Side-chain swaps in a nanobody modelled against a Bro-N domain-containing protein

A phenylalanine on a loop of the target, a Bro-N domain-containing protein, marked the site addressed by this 118-residue nanobody. All structures were computed, and the binding outcomes were predicted from them rather than measured.

Target sequence: MVRKGFFEIEPAPGKPEGISVRIEPGADGDVWMTVNDIVKAYGVFYQTVRAGLKALKKSGDFDEYRDVKIERFTYKGKTCSIELYNLRIVIALGFKMNGLTCQRFRKWVASRLAESYQRKPSALFLYMGKDTFIS

Starting binder: EVQLVESGGGLVQPGGSLRLSCAASGYIYSIPQMGWYRQAPGKGREFVAAITRGGSTDYADSVKGRFTISRDNSKNTVYLQMNSLRAEDTAVYYCAAYDPNHPLGFYWGQGTQVTVSS

Computed backbone of the complex, before any changes:
Amino acid sequence: MVRKGFFEIEPAPGKPEGISVRIEPGADGDVWMTVNDIVKAYGVFYQTVRAGLKALKKSGDFDEYRDVKIERFTYKGKTCSIELYNLRIVIALGFKMNGLTCQRFRKWVASRLAESYQRKPSALFLYMGKDTFIS
Amino acid sequence: EVQLVESGGGLVQPGGSLRLSCAASGYIYSIPQMGWYRQAPGKGREFVAAITRGGSTDYADSVKGRFTISRDNSKNTVYLQMNSLRAEDTAVYYCAAYDPNHPLGFYWGQGTQVTVSS
Repeated sequence: MVRKGFFEIEPAPGKPEGISVRIEPGADGDVWMTVNDIVKAYGVFYQTVRAGLKALKKSGDFDEYRDVKIERFTYKGKTCSIELYNLRIVIALGFKMNGLTCQRFRKWVASRLAESYQRKPSALFLYMGKDTFIS
Repeated sequence: EVQLVESGGGLVQPGGSLRLSCAASGYIYSIPQMGWYRQAPGKGREFVAAITRGGSTDYADSVKGRFTISRDNSKNTVYLQMNSLRAEDTAVYYCAAYDPNHPLGFYWGQGTQVTVSS
């Protein structure tokens, strides 16, 4: 089983956006998440994630060949498969879905991007998740 | 493995009421989200209502004001009170449960038939 990486948002009342975000790449340098993982990360209803994915596919922000893969596994003697969505889609969903954690996440991303320009315009925007833990 | 057992379906006249129940068995931890979906003949499965362990709810627009979802946290049981039933509510109603520890994620019940007709 290939390591899929990790994307987590936790409450952080002392932080400006009220959250801390941790991103840890998997074996291939990306993060791969099921719908259930995304539900847990953003604290939204399952059908909210499904609707967000449908909206991304409709708008053309969703490349099924690049952003989705199928994981096959055995569970209780049955061969099963499940879709995994990469970090790009997980982040995009945070901008499509309603919810307090999603709202705070959007503010967190915007702040990090804006701070990079304000403090070190020549320093890199190229790696927002360079450290696996940003709080 | 979580098993979901639905009950309470049946035949009812337009304007009538039914109460559906769904009990999760075989689960040793509280289930974070439970809900109801339905499927009418020749149509896809559609969302009806969901509830979290903490009591937050969500409803499809087509059922708001008529259906109420509730749960008994101590029993991992969810209820759907359906009032002012219409012919278009005729469907098989499926209970669904989110299990964060299950690799397939969302468990489904076998469904219970609700028929609204004169």

Numbering runs sequentially along each chain and follows no antibody scheme. Initially, target F45 lay against binder Q33 in CDR1 and A50, T52 and D58 in CDR2. CDR3 reached the target's helical residues N36, V39 and Y46 and its strand residues F73, Y75 and C80. Each trial was made from, and compared with, the parent sequence, meaning the best design up to that point.

1. The first trial concerned I51L in CDR2 and D99P in CDR3, which greatly hurt predicted binding. The original residues had only grazed target F45 and N36, respectively. The variant could not be placed reliably; proline may have distorted CDR3, but the swaps were not tested separately.

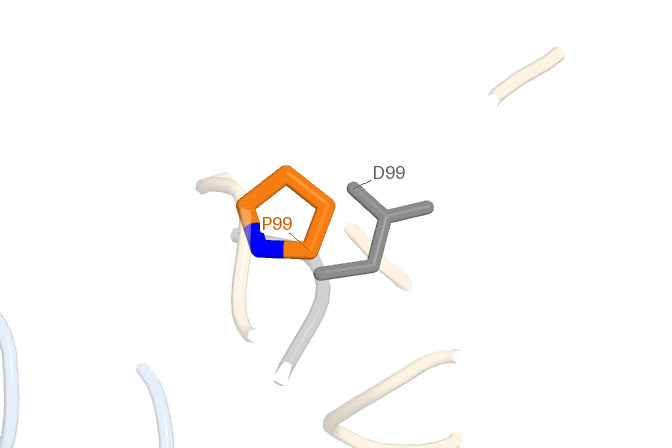
Close-up of D99P, with the old side chain gray and the new one orange; target residues, blue in these views, are too distant to appear here. Only one of the repeated predictions is pictured each time, with dashes for its possible hydrogen bonds; the text goes by what most predictions agree on, which may be fewer bonds.

2. P32Y and Q33E in CDR1, with T52S in CDR2, gave the variant a large predicted advantage over the parent sequence. Whereas P32 had lacked a steady contact, Y32 rested against target V39 and K40. E33 kept the hydrogen bond to the target backbone at Y46 but not V44, and both E33 and S52 still met F45. The added aromatic surface plausibly helped, although no swap was isolated. All three were carried forward.

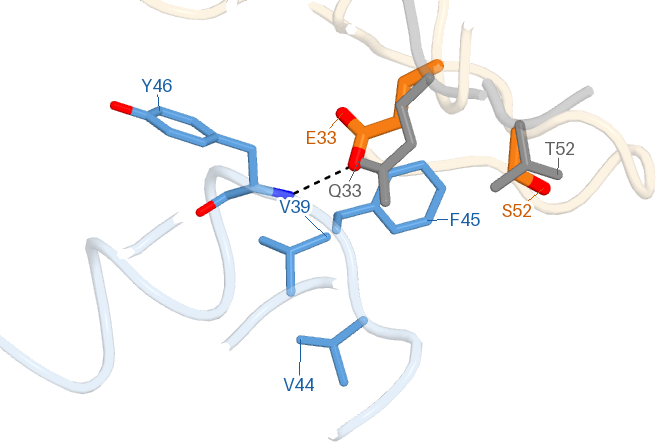
Q33E and T52S beside target V39, V44, F45 and Y46.

3. Following F106W in CDR3, the complex showed severely impaired predicted binding. Both rings contacted target Y46, so the contacts did not explain the loss. The larger indole may have fitted the available space poorly.

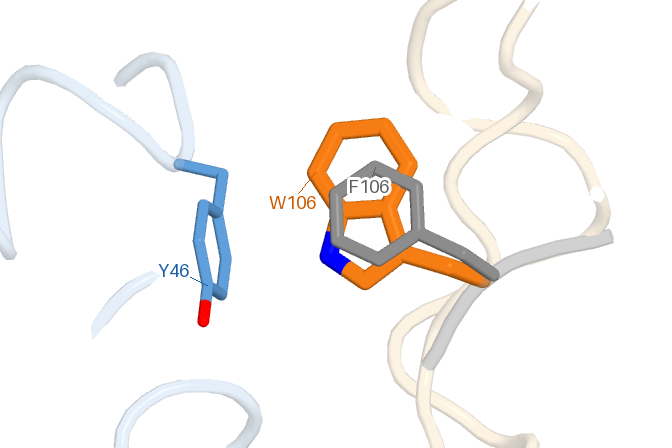
F106W beside target Y46.

4. Bearing H102E in CDR3, the binder was predicted to bind more strongly. Histidine had simply leaned on target Y75, whereas glutamate hydrogen-bonded to it and made a backbone hydrogen bond to target N36. A carboxylate is a good partner for a tyrosine hydroxyl, which may explain the gain. The swap was kept.

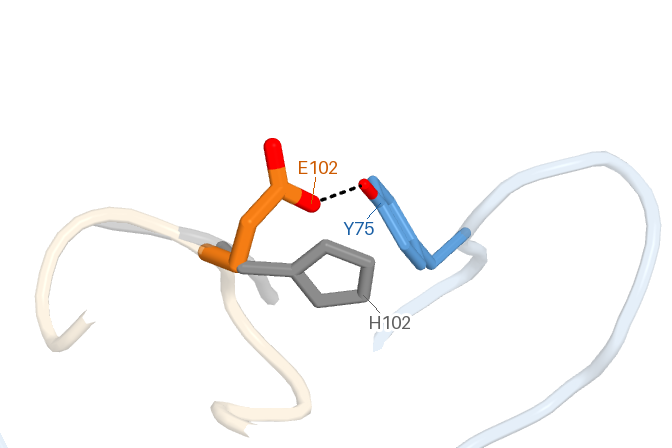
H102E beside target Y75.

5. With G54S in CDR2 and P100L in CDR3, the modelled interaction gained strength over the parent sequence. Position 54 made no steady contact before or after. L100 retained proline's packing against target N36 and K40, reached V39 and made a backbone hydrogen bond to N36, while binder Y32 gained a hydrogen bond to the target V44 backbone. Both swaps were kept, their separate contributions unresolved.

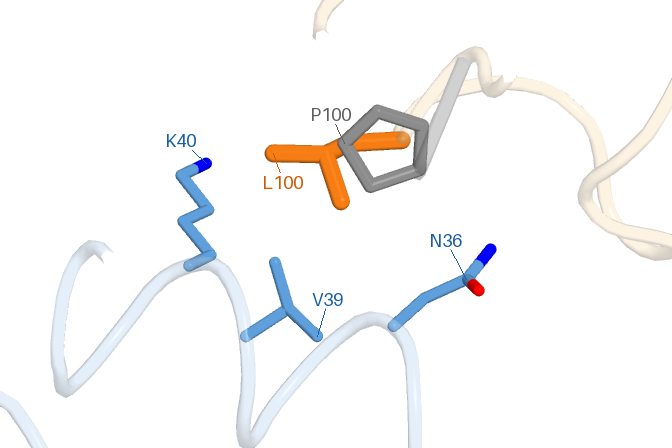
P100L beside target N36, V39 and K40.

6. Once Y32F, A50P and F106L were introduced, one in each CDR, the nanobody became a much weaker predicted binder. These positions still met target V39, F45 and Y46, respectively, but F32, lacking a hydroxyl, lost the bond to the V44 backbone. That loss, a proline constraint or the missing ring at 106 could each have contributed.

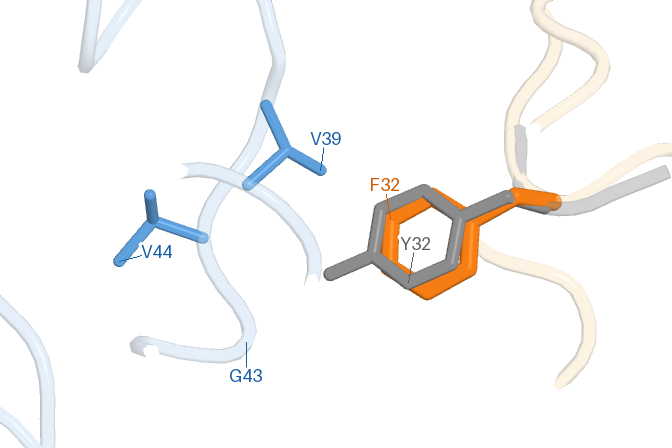
Y32F beside target V39, G43 and V44.

7. This trial concerned Y32R alone, which hurt predicted binding. Arginine preserved the contact with target V39 but not the hydrogen bond to the V44 backbone. Tyrosine thus appeared to suit this spot by combining a packing surface with a well-placed hydroxyl.

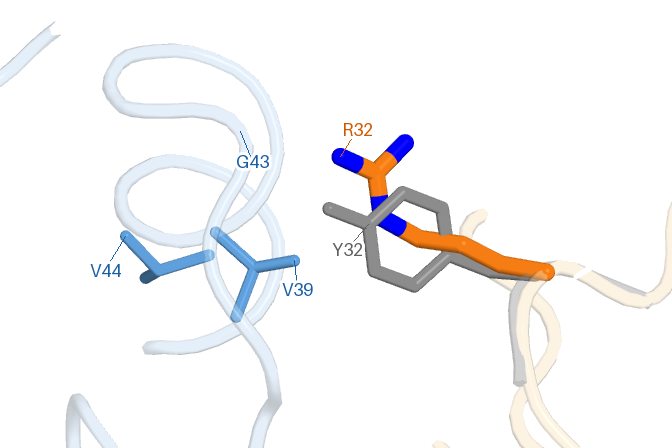
Y32R beside target V39, G43 and V44.

8. Against the CDR2 swaps A50L, I51E and T57I, the parent sequence held a large predicted advantage. A50 had sat against target F45, which I51 and T57 only brushed. No dependable binding arrangement emerged for the variant, perhaps because leucine crowded F45 or glutamate disturbed the nanobody's own packing.

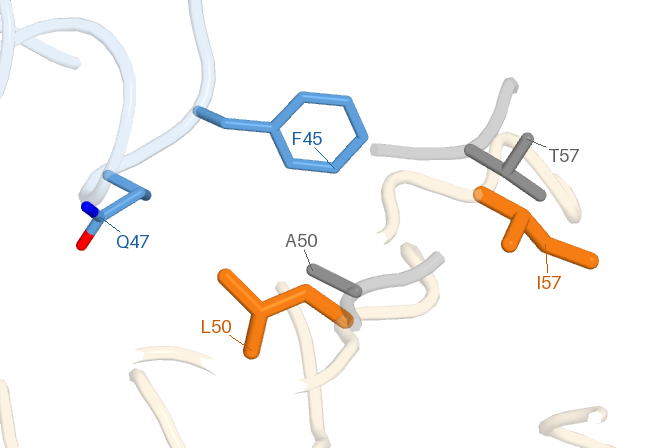
A50L and T57I beside target F45 and Q47.

9. Following Y98F and F106M in CDR3, the complex showed impaired predicted binding. F98 still touched target N36, V39 and Y46 but lost tyrosine's hydrogen bond to N36, and binder L100 lost its backbone bond to the same residue. M106 remained against Y46. Weaker anchoring at N36 was a plausible cause, though methionine may have shared responsibility.

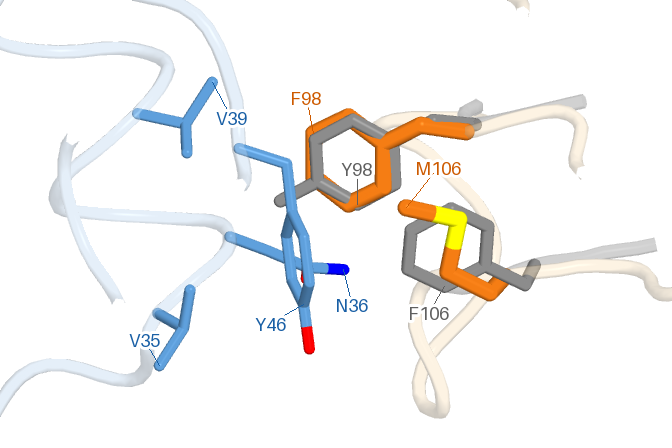
Y98F and F106M beside target V35, N36, V39 and Y46.

10. Bearing L100Y, the binder was predicted to bind with essentially unchanged strength. Tyrosine kept the backbone bond to target N36 and the packing against N36 and K40, but lost V39; binder Y32 gained a bond to the target G43 backbone. These changes may have offset each other, and leucine was retained.

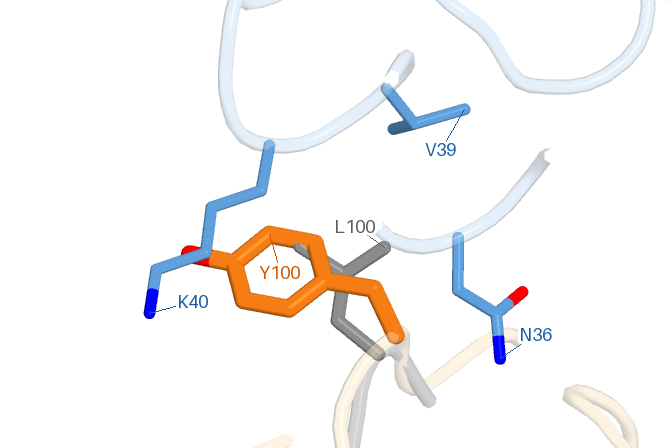
L100Y beside target N36, V39 and K40.

11. With L100R, E102M and G105E in CDR3, the modelled interaction lost much of its strength. L100 and E102 had hydrogen-bonded to target N36, E102 also to Y75, while G105 had only skimmed N36. The variant's placement was too uncertain to assign contacts. Possible causes included positive charge near target K40, removal of the carboxylate beside Y75 and loss of glycine's flexibility.

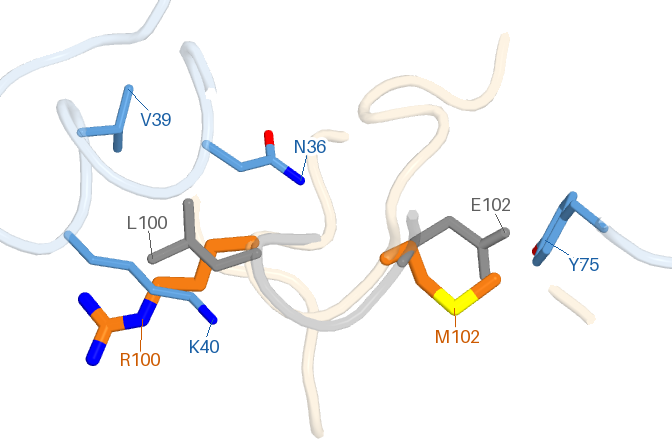
L100R and E102M beside target N36, V39, K40 and Y75.

12. Once I51M and F106I were introduced, the nanobody became a far weaker binder in the model. Position 51 stayed at the fringe of target F45 and I106 still met Y46, while binder S56 lost contact with F45. Branched isoleucine may have replaced the flat ring poorly, but the contacts did not settle the cause.

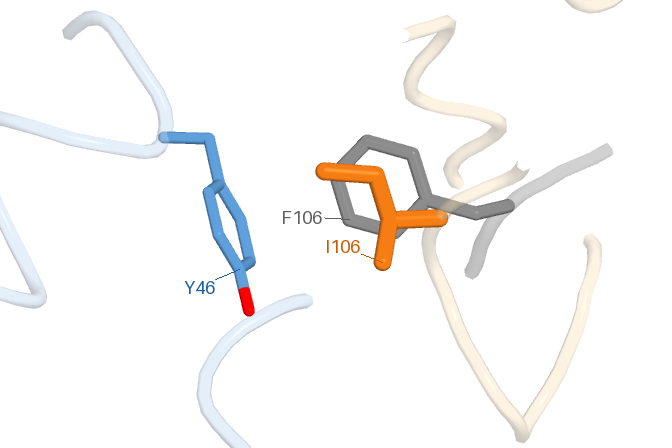
F106I beside target Y46.

13. This trial paired Y98F with L100V, which sharply reduced predicted binding. F98 again lost the hydrogen bond to target N36. The shorter V100 kept its backbone bond but no longer packed against N36, V39 or K40, and binder Y32 lost its bond to target V44. Polar and nonpolar losses probably combined.

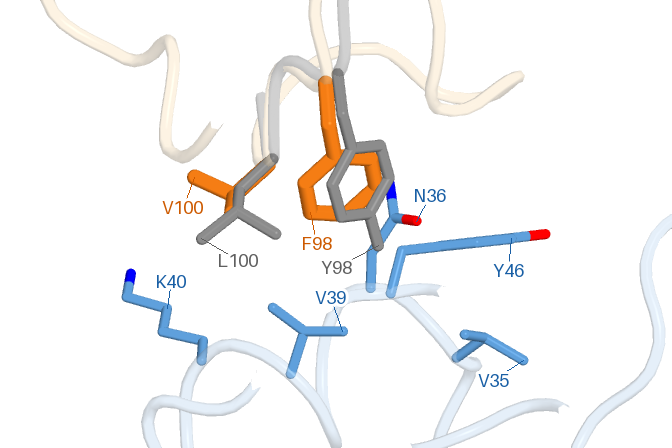
Y98F and L100V beside target V35, N36, V39, K40 and Y46.

14. Against S56E in CDR2 and Y98Q in CDR3, the predicted advantage lay heavily with the parent sequence. E56 largely withdrew from target F45. Q98 still hydrogen-bonded to target N36 but lost V39, and binder Y32, L100 and E102 each lost hydrogen bonding. The tyrosine ring may therefore have helped position its neighbours.

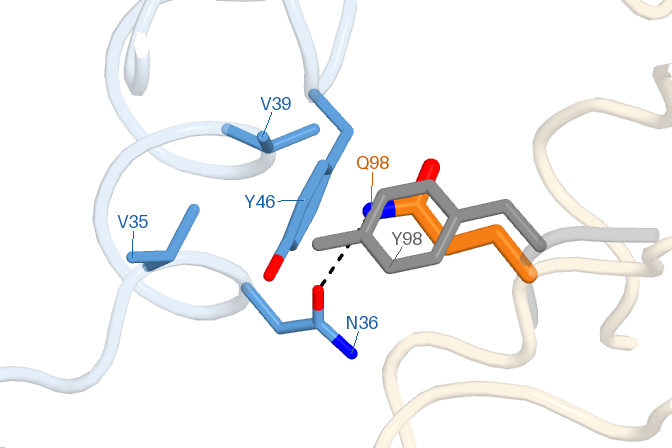
Y98Q beside target V35, N36, V39 and Y46.

15. Following S56M, the complex showed about the same predicted binding. Methionine lay against target F45 as serine had, suggesting that extra nonpolar bulk was tolerated but added little. Serine was retained.

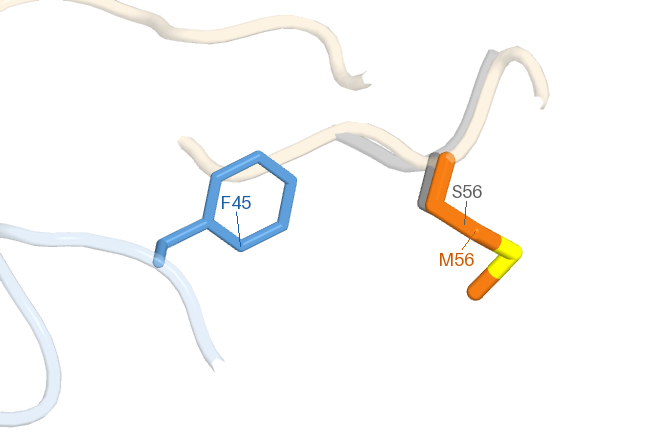
S56M beside target F45.

16. Bearing P103F in CDR3, the binder was predicted to bind far less strongly. Proline had nestled against target F73 and Y75; phenylalanine met F73 and I82 instead. Binder E102 and L104 also lost their packing against Y75 and C80, respectively. The compact, rigid proline probably shaped the loop to fit these strands.

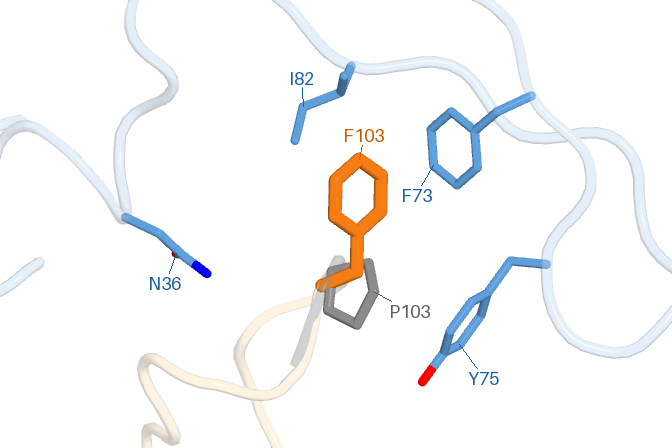
P103F beside target N36, F73, Y75 and I82.

17. With S52L and L100F, the modelled interaction fell far below the strength of the parent sequence. L52 still contacted target F45, and F100 kept V39 and K40, but F100 left N36 and binder E102 lost its backbone bond there. New hydrogen bonds from binder Y32 and Y37 to target G43 and Q47, respectively, apparently did not compensate.

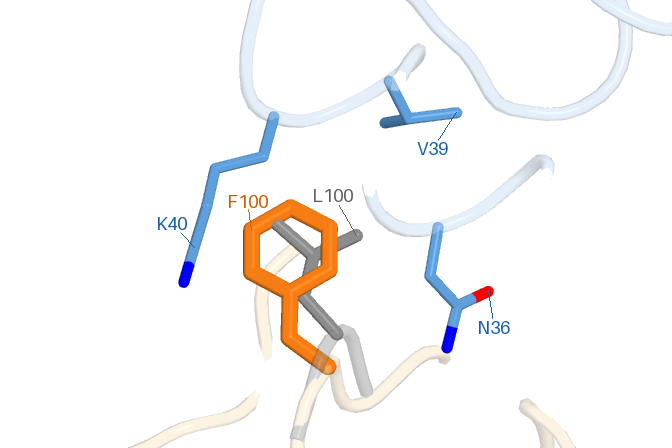
L100F beside target N36, V39 and K40.

18. Once D58E in CDR2 and L104S and F106L in CDR3 were introduced, the nanobody became a much weaker predicted binder. E58 stayed against target F45 and added a hydrogen bond to T48, and L106 still met Y46. However, S104 gave up leucine's contacts with target Y75 and C80. Lost nonpolar packing plausibly outweighed the new bond.

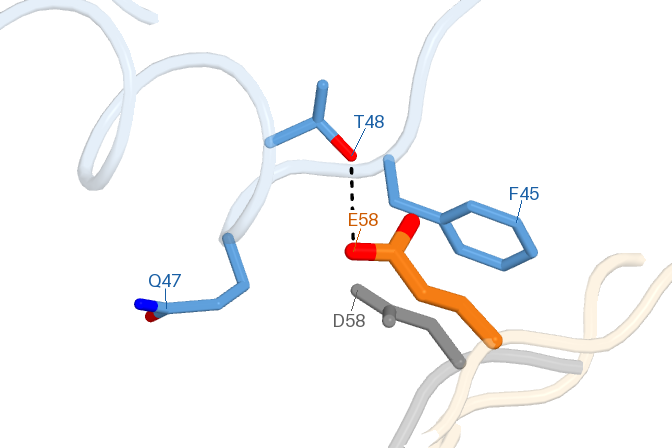
D58E beside target F45, Q47 and T48.

The best design came from trial 5 and carried P32Y, Q33E, T52S, G54S, P100L and H102E. Its interface was modelled with confidence, and its predicted binding far exceeded that of the starting nanobody.

Final binder: EVQLVESGGGLVQPGGSLRLSCAASGYIYSIYEMGWYRQAPGKGREFVAAISRSGSTDYADSVKGRFTISRDNSKNTVYLQMNSLRAEDTAVYYCAAYDLNEPLGFYWGQGTQVTVSS

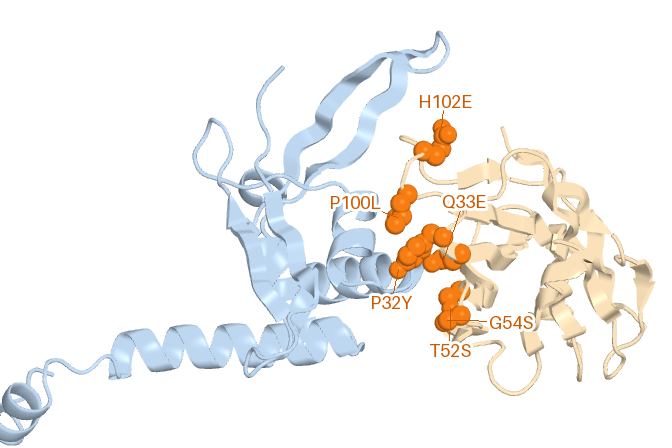
The whole final complex, with the target pale blue, the binder pale orange and side chains that differ from the start as orange spheres.

Overall, the predictions favored hydrogen bonds to target N36 surrounded by close packing. Binder Y98 supplied a ring and a hydroxyl there, leucine or tyrosine served at 100, and E102 linked N36 with target Y75. Tyrosine suited binder position 32, beside target V39 and V44, and phenylalanine suited 106, against Y46. Target F45 was cradled by the binder's E33, D58 and small A50, S52 and S56, the last of which also accepted methionine. The target strands were matched by rigid P103 and nonpolar L104.

Single swaps argued against arginine at binder position 32, phenylalanine at 103 and tryptophan at 106. Less conclusively, the predictions for combined swaps disfavored removing the hydroxyl at 32 or 98, shortening the side chain at 100 or 104, replacing A50 or I51, and giving up the aromatic ring at 106.